A tryptophan, set on a helix beside a run of mostly hydrophobic strand residues, marked the binding site on the target, an alpha/beta fold hydrolase from Gammaproteobacteria. A 68-residue minibinder was varied against this site in steps, each compared with the best design so far, called the reference. All structures and binding effects described here were predicted by computer, and none was measured at the bench.

Target sequence: MWSEIAPDQCHNIAVEGYNVVAYQFGDGEETVLCLNGGPGLPCDYLREAHSCLKLHGYRVIAFDQLGTGKSDRPDDASLWTMARYVREVETVRQALGLGKVHLLGHSWGGWLAIEVALHHPGAIRSLILENTVAICRIWCRS

Starting binder: NDDDDNYLIIIVDNYEPGVWAVSIYLYIDGEEDYEILYAGDLKEAVIWARDFWSELAQLLIEAKEKNQ

Here is the predicted structure of the unmutated complex.
Amino acid sequence: MWSEIAPDQCHNIAVEGYNVVAYQFGDGEETVLCLNGGPGLPCDYLREAHSCLKLHGYRVIAFDQLGTGKSDRPDDASLWTMARYVREVETVRQALGLGKVHLLGHSWGGWLAIEVALHHPGAIRSLILENTVAICRIWCRS
Amino acid sequence: NDDDDNYLIIIVDNYEPGVWAVSIYLYIDGEEDYEILYAGDLKEAVIWARDFWSELAQLLIEAKEKNQ
Repeated sequence: MWSEIAPDQCHNIAVEGYNVVAYQFGDGEETVLCLNGGPGLPCDYLREAHSCLKLHGYRVIAFDQLGTGKSDRPDDASLWTMARYVREVETVRQALGLGKVHLLGHSWGGWLAIEVALHHPGAIRSLILENTVAICRIWCRS
Repeated sequence: NDDDDNYLIIIVDNYEPGVWAVSIYLYIDGEEDYEILYAGDLKEAVIWARDFWSELAQLLIEAKEKNQ
């Protein structure tokens, strides 16, 4: 919890004309794609909580949703719709060639994950909804 | 146990071909509940997960307010 695992790669992804920064841990065949809460929060807390999954053979992906962290921060109020966030997630998944993912959503990100799964069921290997960042206990046996 | 240990976790996964499991893990104030349900397709499972998420997240909010 107090030590931070550095990402193995950082990616710049074009999402409908804006730059979104994604962070990758590990290179496993199974992907966990993390969708943090907010809206308006960067992904730091969630990627820090789940980066340990690379030690169990997973590729872990999280990204700073548009308007947060190191991603672009446009001043256009029309961008903040659920539909656009869903397209953002799908764009990240396709840009990184992730295929079917374990889609993990925390808090508000859980609602986003649900909408992604309903819109793009073919993208889903599993769906994980959590309201605390203690889910790592189940996956990392901590 | 601290109140901050309360959690709700819902997992939807492909239990076997044509069967989707919805697993619900709930821990409130020292009481752990677990339930598993089976759906015939992913969209049905996700709809169930959404409904459980909506209802059970409210229970966690109420439990936290009660302990403040």

Residues numbered above 100 belong to the target, and all others to the binder. In the starting model, the binder's first strand paired with target residues 127 to 131, while its helix lay against Trp111 and neighbouring hydrophobic side chains.

## Step 1

The substitutions p.Leu42Met/p.Arg50Asn/p.Trp53Gln altered the binder's helix. Leu42 had touched target Pro121 and Ile124, Arg50 had touched Ile114, and Trp53 had spanned Ser107, Trp111, Ile114 and Leu129 to Asn131. The modelled interaction became much weaker. Met42 and Asn50 kept the same partners, but Gln53 reached only Gly110 and Trp111, suggesting that the broad ring was missed.

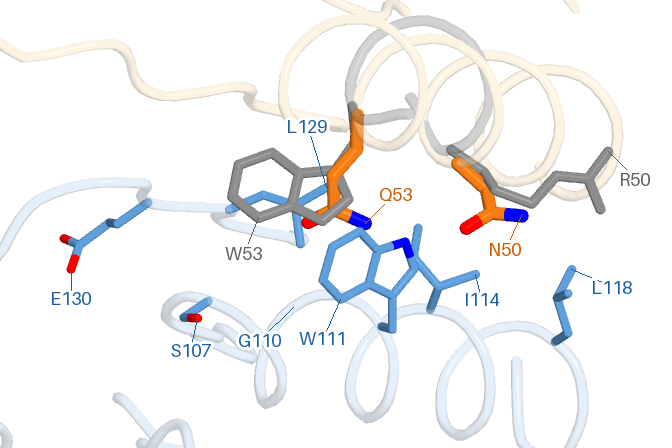
Substitutions p.Arg50Asn/p.Trp53Gln near target Trp111, Ile114 and Leu129, with old side chains gray, new ones orange and target residues blue. Each close-up shows one of several predicted models, with close polar atoms joined by dashes; only those that persist from model to model count as bonds in the text.

## Step 2

In p.Leu8Phe/p.Ile10Val/p.Ile11Thr, three strand residues changed. Leu8 and Ile10 had formed backbone hydrogen bonds with target Asn131 and Leu129, and Ile11 had rested on Ile128. The variant was a poorer predicted binder. Val10 and Thr11 retained their contacts, whereas Phe8 leaned on Asn131 without the hydrogen bonds, possibly loosening the strand pairing.

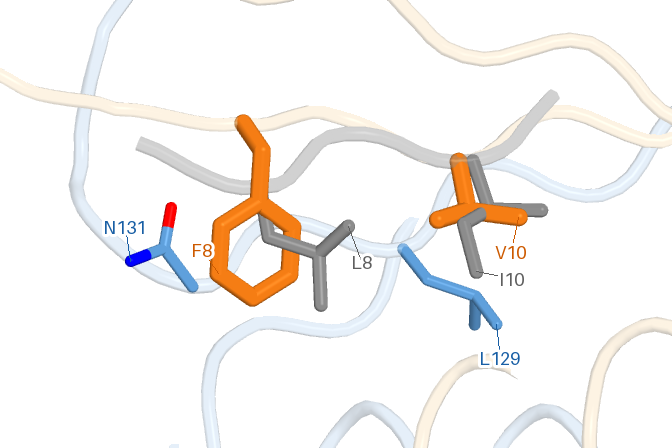
Substitutions p.Leu8Phe/p.Ile10Val beside target Leu129 and Asn131.

## Step 3

Before p.Tyr7Phe/p.Trp53Phe/p.Leu60Tyr, Tyr7 had grazed target Asn131 and Thr132, Trp53 had bridged the target's helix and strand, and Leu60 had met Asn131. This design came out behind in the prediction. Phe7 gained Ala134, Ile135 and Ile138, but Phe53 lost Ser107, Ile114 and Glu130, and Tyr60 found no stable partner. Together with a lost backbone bond at Leu8, these losses probably outweighed the gain.

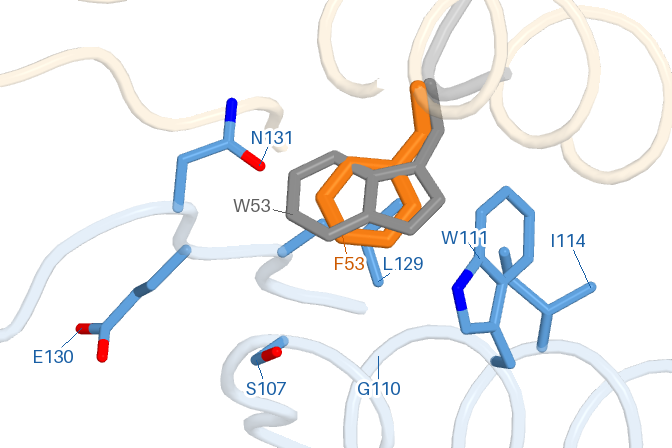
Substitution p.Trp53Phe among target Ser107, Trp111, Ile114 and Leu129.

## Step 4

The set p.Asp13Asn/p.Trp20Gln/p.Lys43Leu replaced Asp13 and Trp20, both lightly touching target Arg125 and its neighbours, and Lys43, which lay on Pro121. The result was far inferior by the score. No reliable binding arrangement emerged, and the sparse original contacts did not explain why.

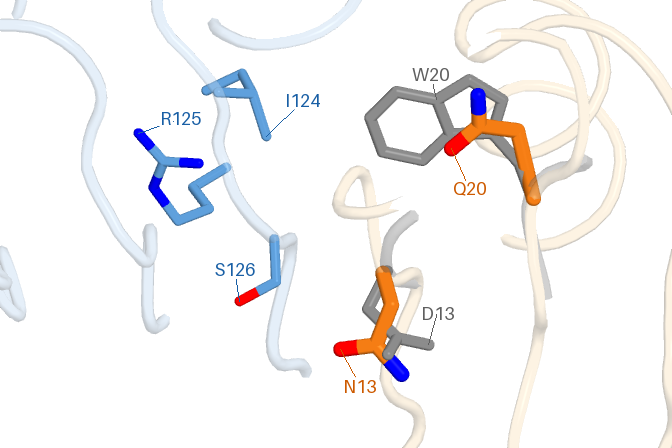
Substitutions p.Asp13Asn/p.Trp20Gln near target Ile124, Arg125 and Ser126.

## Step 5

With p.Ile11Trp/p.Val12His/p.Leu42Ile, the binder gave up Ile11 on target Ile128, Val12 paired with Leu127, and Leu42 on Pro121 and Ile124. It fell far behind in the prediction and could not be placed with confidence. Two bulky rings, one of them polar, may have been hard to fit along the paired strand.

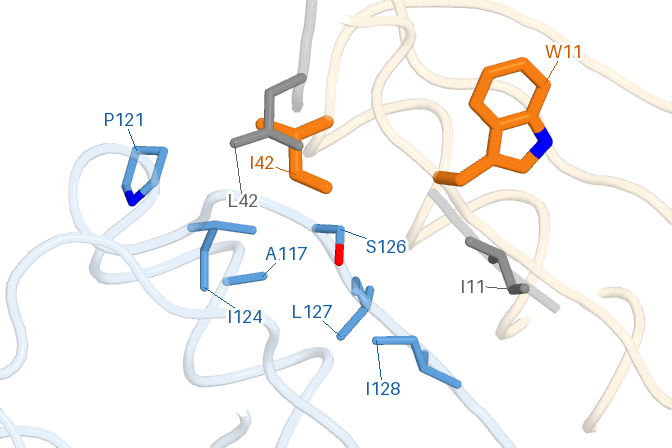
Substitutions p.Ile11Trp/p.Leu42Ile near target Pro121, Ile124 and Ile128, with the variant laid onto the earlier pose.

## Step 6

The substitutions p.Ile9Lys/p.Arg50Tyr/p.Trp53His affected Ile9 on target Ile135, Arg50 on Ile114, and the wide footprint of Trp53. A much poorer predicted binder resulted. Tyr50 added Trp111, and His53 hydrogen-bonded to the Ser107 backbone but packed only against Trp111 and Leu129. Lys9 left Ile135 for Ile128. The new bond apparently could not offset a smaller ring and a charge among hydrophobic residues.

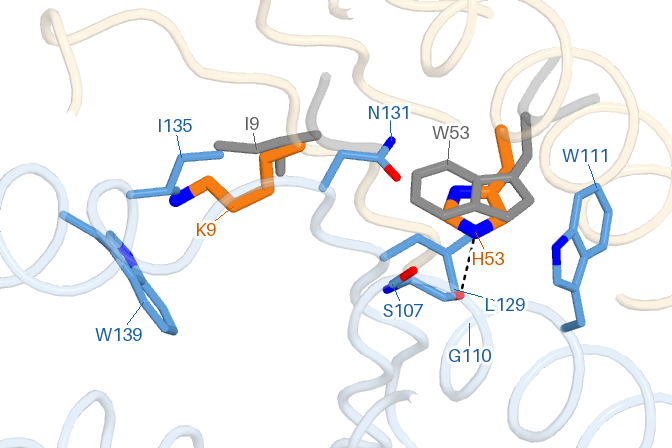
Substitutions p.Ile9Lys/p.Trp53His with target Ser107, Trp111, Leu129 and Ile135.

## Step 7

In p.Val12Leu/p.Trp53Asn/p.Ser54Glu, the outgoing residues were Val12, paired with target Leu127, and Trp53 and Ser54, both against Trp111. The modelled interaction weakened sharply. Leu12 and Glu54 preserved their contacts, but Asn53 touched Trp111 alone. A short polar side chain probably could not span the gap to the target's strand.

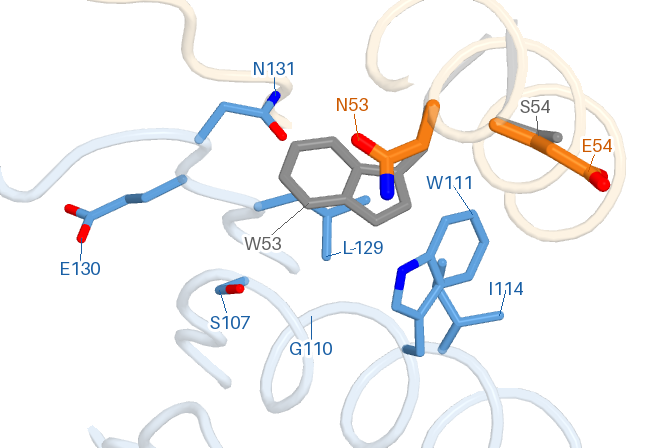
Substitutions p.Trp53Asn/p.Ser54Glu near target Trp111, Ile114 and Leu129.

## Step 8

The set p.Leu8Met/p.Ile10Ala/p.Leu42Gly changed the strand partners of target Asn131 and Leu129, along with the helix residue covering Pro121 and Ile124. By the score it was greatly inferior, and its position on the target was uncertain. Alanine and glycine removed hydrophobic bulk, and glycine may also have destabilized the helix.

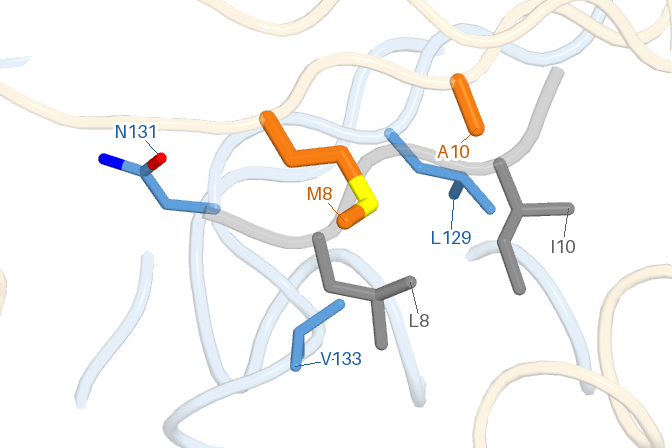
Substitutions p.Leu8Met/p.Ile10Ala beside target Leu129, Asn131 and Val133.

## Step 9

Ahead of p.Ile11Trp/p.Val46Ile/p.Arg50Met, Ile11 had contacted target Ile128, Val46 had sat among Ala117, Leu118 and Leu127, and Arg50 had met Ile114. The variant finished far behind in the prediction. Trp11 and Met50 kept those partners, but Ile46 lost Leu127 and the binder shifted. Added bulk at position 11 or 46 may have displaced it.

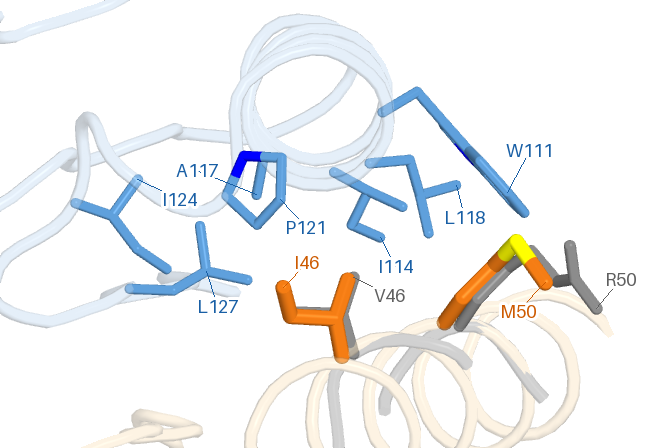
Substitutions p.Val46Ile/p.Arg50Met with target Ile114, Ala117, Leu118 and Leu127.

## Step 10

The substitutions p.Leu8Phe/p.Val12Ala/p.Lys43Arg involved the binder's contacts with target Asn131, Leu127 and Pro121, respectively. The modelled interaction grew weaker. Phe8 kept its hydrogen bonds here, so phenylalanine did not necessarily break them. Ala12 held its backbone bond but no longer packed against Leu127, and Arg43 merely brushed Leu118. Helix contacts at positions 53, 54 and 60 also thinned, making reduced packing a plausible cause.

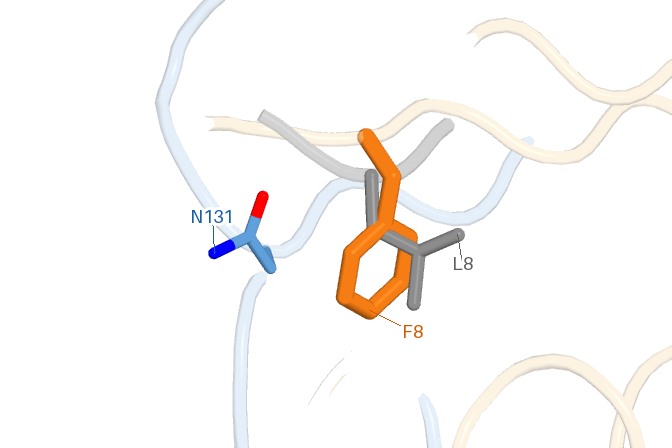
Substitution p.Leu8Phe beside target Asn131.

## Step 11

In p.Trp53Tyr/p.Ser54Ala/p.Ala57Thr, Trp53 had stretched from target Trp111 to Asn131, Ser54 had touched Trp111, and Ala57 had lacked a stable partner. The design was superior by the score and became the reference, with all three substitutions carried forward. Tyr53 packed against Gly110, Trp111 and Leu129 and hydrogen-bonded to the backbones of Ser107 and Glu130. Ala54 stayed on Trp111, and Thr57 grazed Asn131. A ring tipped with a hydroxyl seemed to suit both the nonpolar walls and the backbone groups, although helix-favoring alanine or the threonine may also have helped.

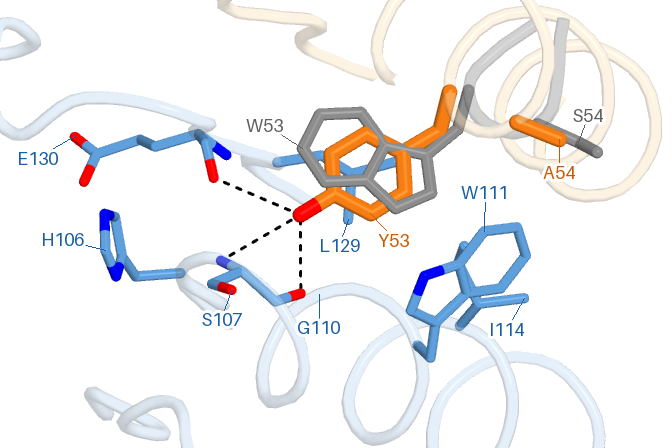
Substitutions p.Trp53Tyr/p.Ser54Ala among target Ser107, Trp111, Leu129 and Glu130.

## Step 12

The set p.Ile9Leu/p.Tyr53Phe/p.Ile61Lys replaced Ile9, now against target Ala134, Ile135 and Ile138, the hydrogen-bonding Tyr53, and Ile61, which lay off the interface. It proved a poorer predicted binder than the new reference. Phe53 kept the ring packing but, lacking a hydroxyl, lost both hydrogen bonds. Leu9 moved to Glu130, Lys61 made no lasting contact, and Leu8 lost its bond to Asn131. The decline could have arisen in either helix or strand.

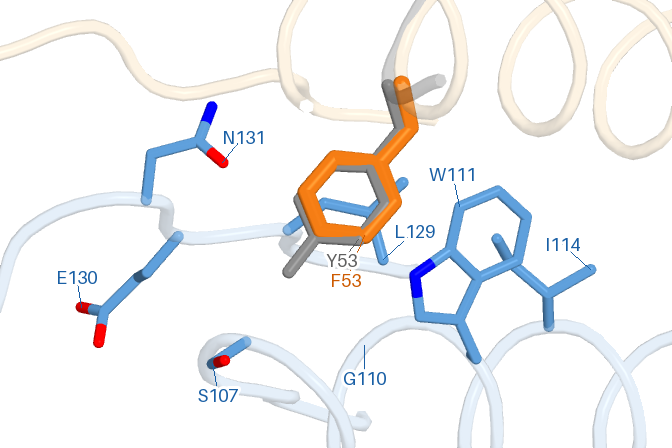
Substitution p.Tyr53Phe near target Ser107, Trp111, Leu129 and Glu130.

## Step 13

Before p.Ile9Val/p.Ile10Trp/p.Ala54Val, Ile9 had covered the patch around target Ile135, Ile10 had paired with Leu129, and Ala54 had met Trp111. The modelled interaction became far weaker. Trp10 kept its pairing and added a hydrogen bond to Asn131, but Val9 left the patch. Val54 scarcely reached Trp111, and Tyr53 lost it. The larger residues at 10 and 54 may have pushed the binder's helix away.

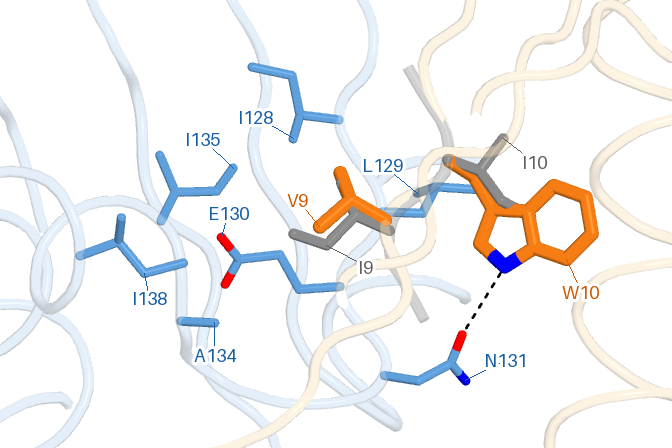
Substitutions p.Ile9Val/p.Ile10Trp with target Leu129, Asn131, Ile135 and Ile138.

## Step 14

With p.Leu42Phe/p.Lys43Glu/p.Tyr53Trp, the changes fell on Leu42 at target Pro121 and Ile124, Lys43 just touching Leu118, and Tyr53 bonded to Ser107 and Glu130. The variant was inferior by the score. Phe42 added Ala117, and Glu43 still skimmed Leu118. Trp53 packed broadly but made neither hydrogen bond, a likely cost, though the charge reversal at 43 could not be excluded.

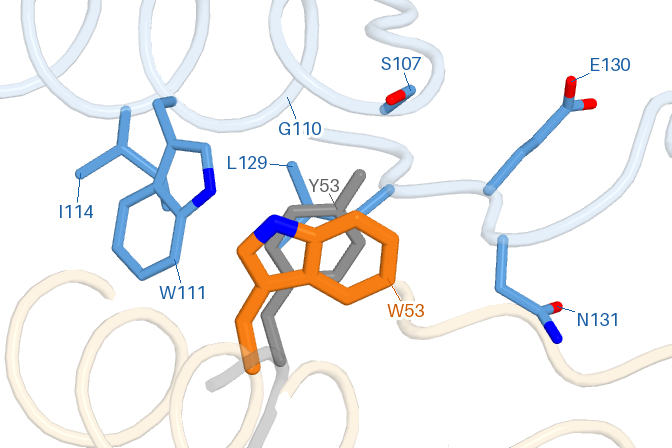
Substitution p.Tyr53Trp among target Ser107, Trp111, Leu129 and Glu130.

## Step 15

The substitutions p.Leu8Ile/p.Ala49Ser/p.Tyr53Ser replaced Leu8, paired with target Asn131, Ala49, faintly touching Leu129, and Tyr53, lodged between Trp111 and Leu129. This design came out far behind in the prediction. Ile8 stayed paired and Ser49 remained marginal, while Ser53 reached only Trp111. The binder shifted and lost contacts at positions 9, 11 and 54, suggesting that a hydroxyl could not stand in for the whole tyrosine.

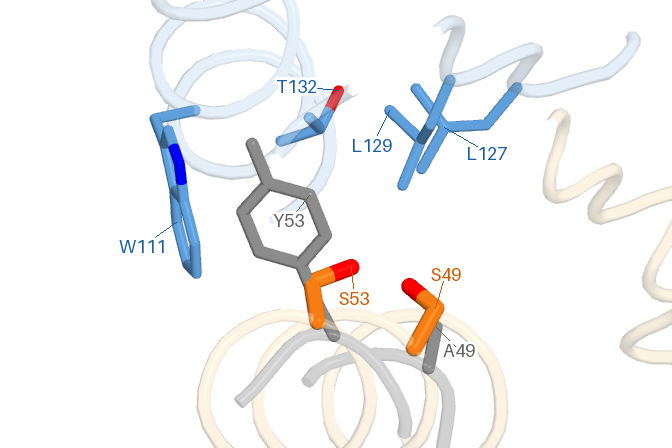
Substitutions p.Ala49Ser/p.Tyr53Ser near target Trp111, Leu127 and Leu129, with the old binder laid onto the new pose.

## Step 16

In p.Asp3Thr/p.Leu42Phe/p.Trp48Glu, only Leu42 had held steady contacts, with target Pro121 and Ile124. The modelled interaction got stronger, and this design became the reference, retaining all three substitutions. Phe42 extended to Ala117, while the unchanged Lys43 packed against Leu118 and hydrogen-bonded to its backbone. The ring may have filled this patch better. However, Phe42 had also appeared in the poorer design of step 14, and Thr3 and Glu48, though off the interface, could have acted indirectly.

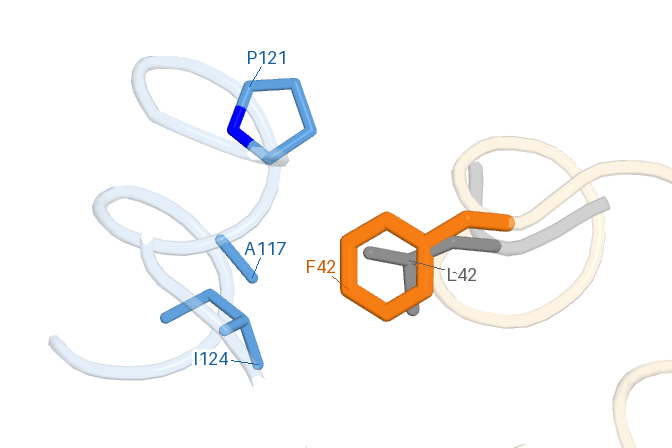
Substitution p.Leu42Phe against target Ala117, Pro121 and Ile124.

## Step 17

The set p.Asp5Asn/p.Leu8Gln/p.Lys43Phe changed Asp5, lightly touching target Val133 and Arg137, Leu8, paired with Asn131, and Lys43, on Leu118 and Pro121. It was a much poorer predicted binder. Asn5 lost contact, Gln8 stayed paired, and Phe43 kept the packing but not the hydrogen bond to Leu118. That bond may have mattered, although so large a decline was not fully explained by the contacts.

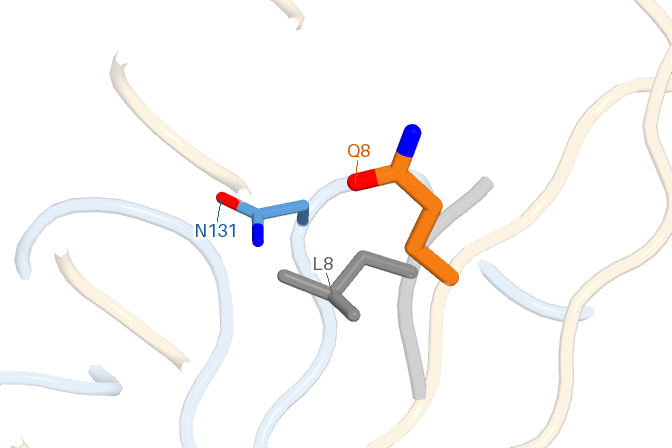
Substitution p.Leu8Gln beside target Asn131.

## Final design and target preferences

The best design was that of step 16. It carried p.Asp3Thr/p.Leu42Phe/p.Trp48Glu/p.Trp53Tyr/p.Ser54Ala/p.Ala57Thr, had a confidently modelled interface and was a better predicted binder than the starting sequence.

Final binder: NDTDDNYLIIIVDNYEPGVWAVSIYLYIDGEEDYEILYAGDFKEAVIEARDFYAELTQLLIEAKEKNQ

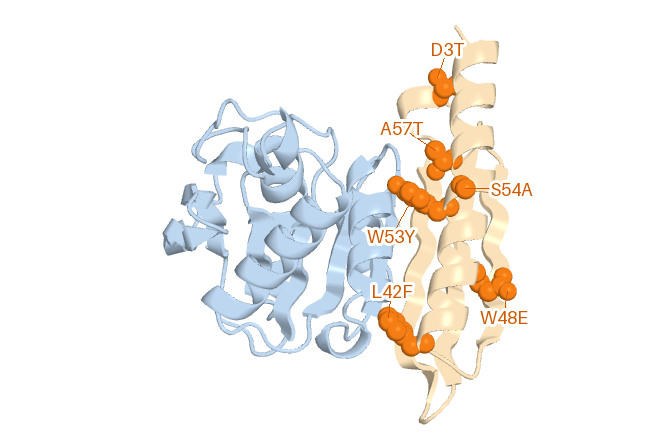
The final complex, with the target pale blue, the binder pale orange and side chains that differ from the start as orange spheres.

Because substitutions always came in groups, the preferences for single positions remained inferences. The predictions favored a binder strand whose backbone paired with target Asn131, Leu129 and Leu127 through Leu8, Ile10 and Val12. Medium-sized aliphatic side chains suited this strand, including Ile9 against target Ile135 and Ile138, and Ile11 against Ile128.

On the binder's helix, they favored tyrosine at 53, with its ring against target Trp111 and Leu129 and its hydroxyl within reach of the Ser107 and Glu130 backbones. Around it stood a small Ala54 on Trp111, Arg50 along Trp111 and Ile114, and Thr57, hydrogen-bonded to Asn131 in the final model. Phe42 and Val46 covered the hydrophobic patch around target Ala117, and Lys43 offered both packing and a hydrogen bond to Leu118.

The predictions disfavored designs with small or non-aromatic residues at 53, tryptophan at 10 or 11, alanine at 10 or 12, glycine at 42, or any tested replacement of Ile9 or Lys43.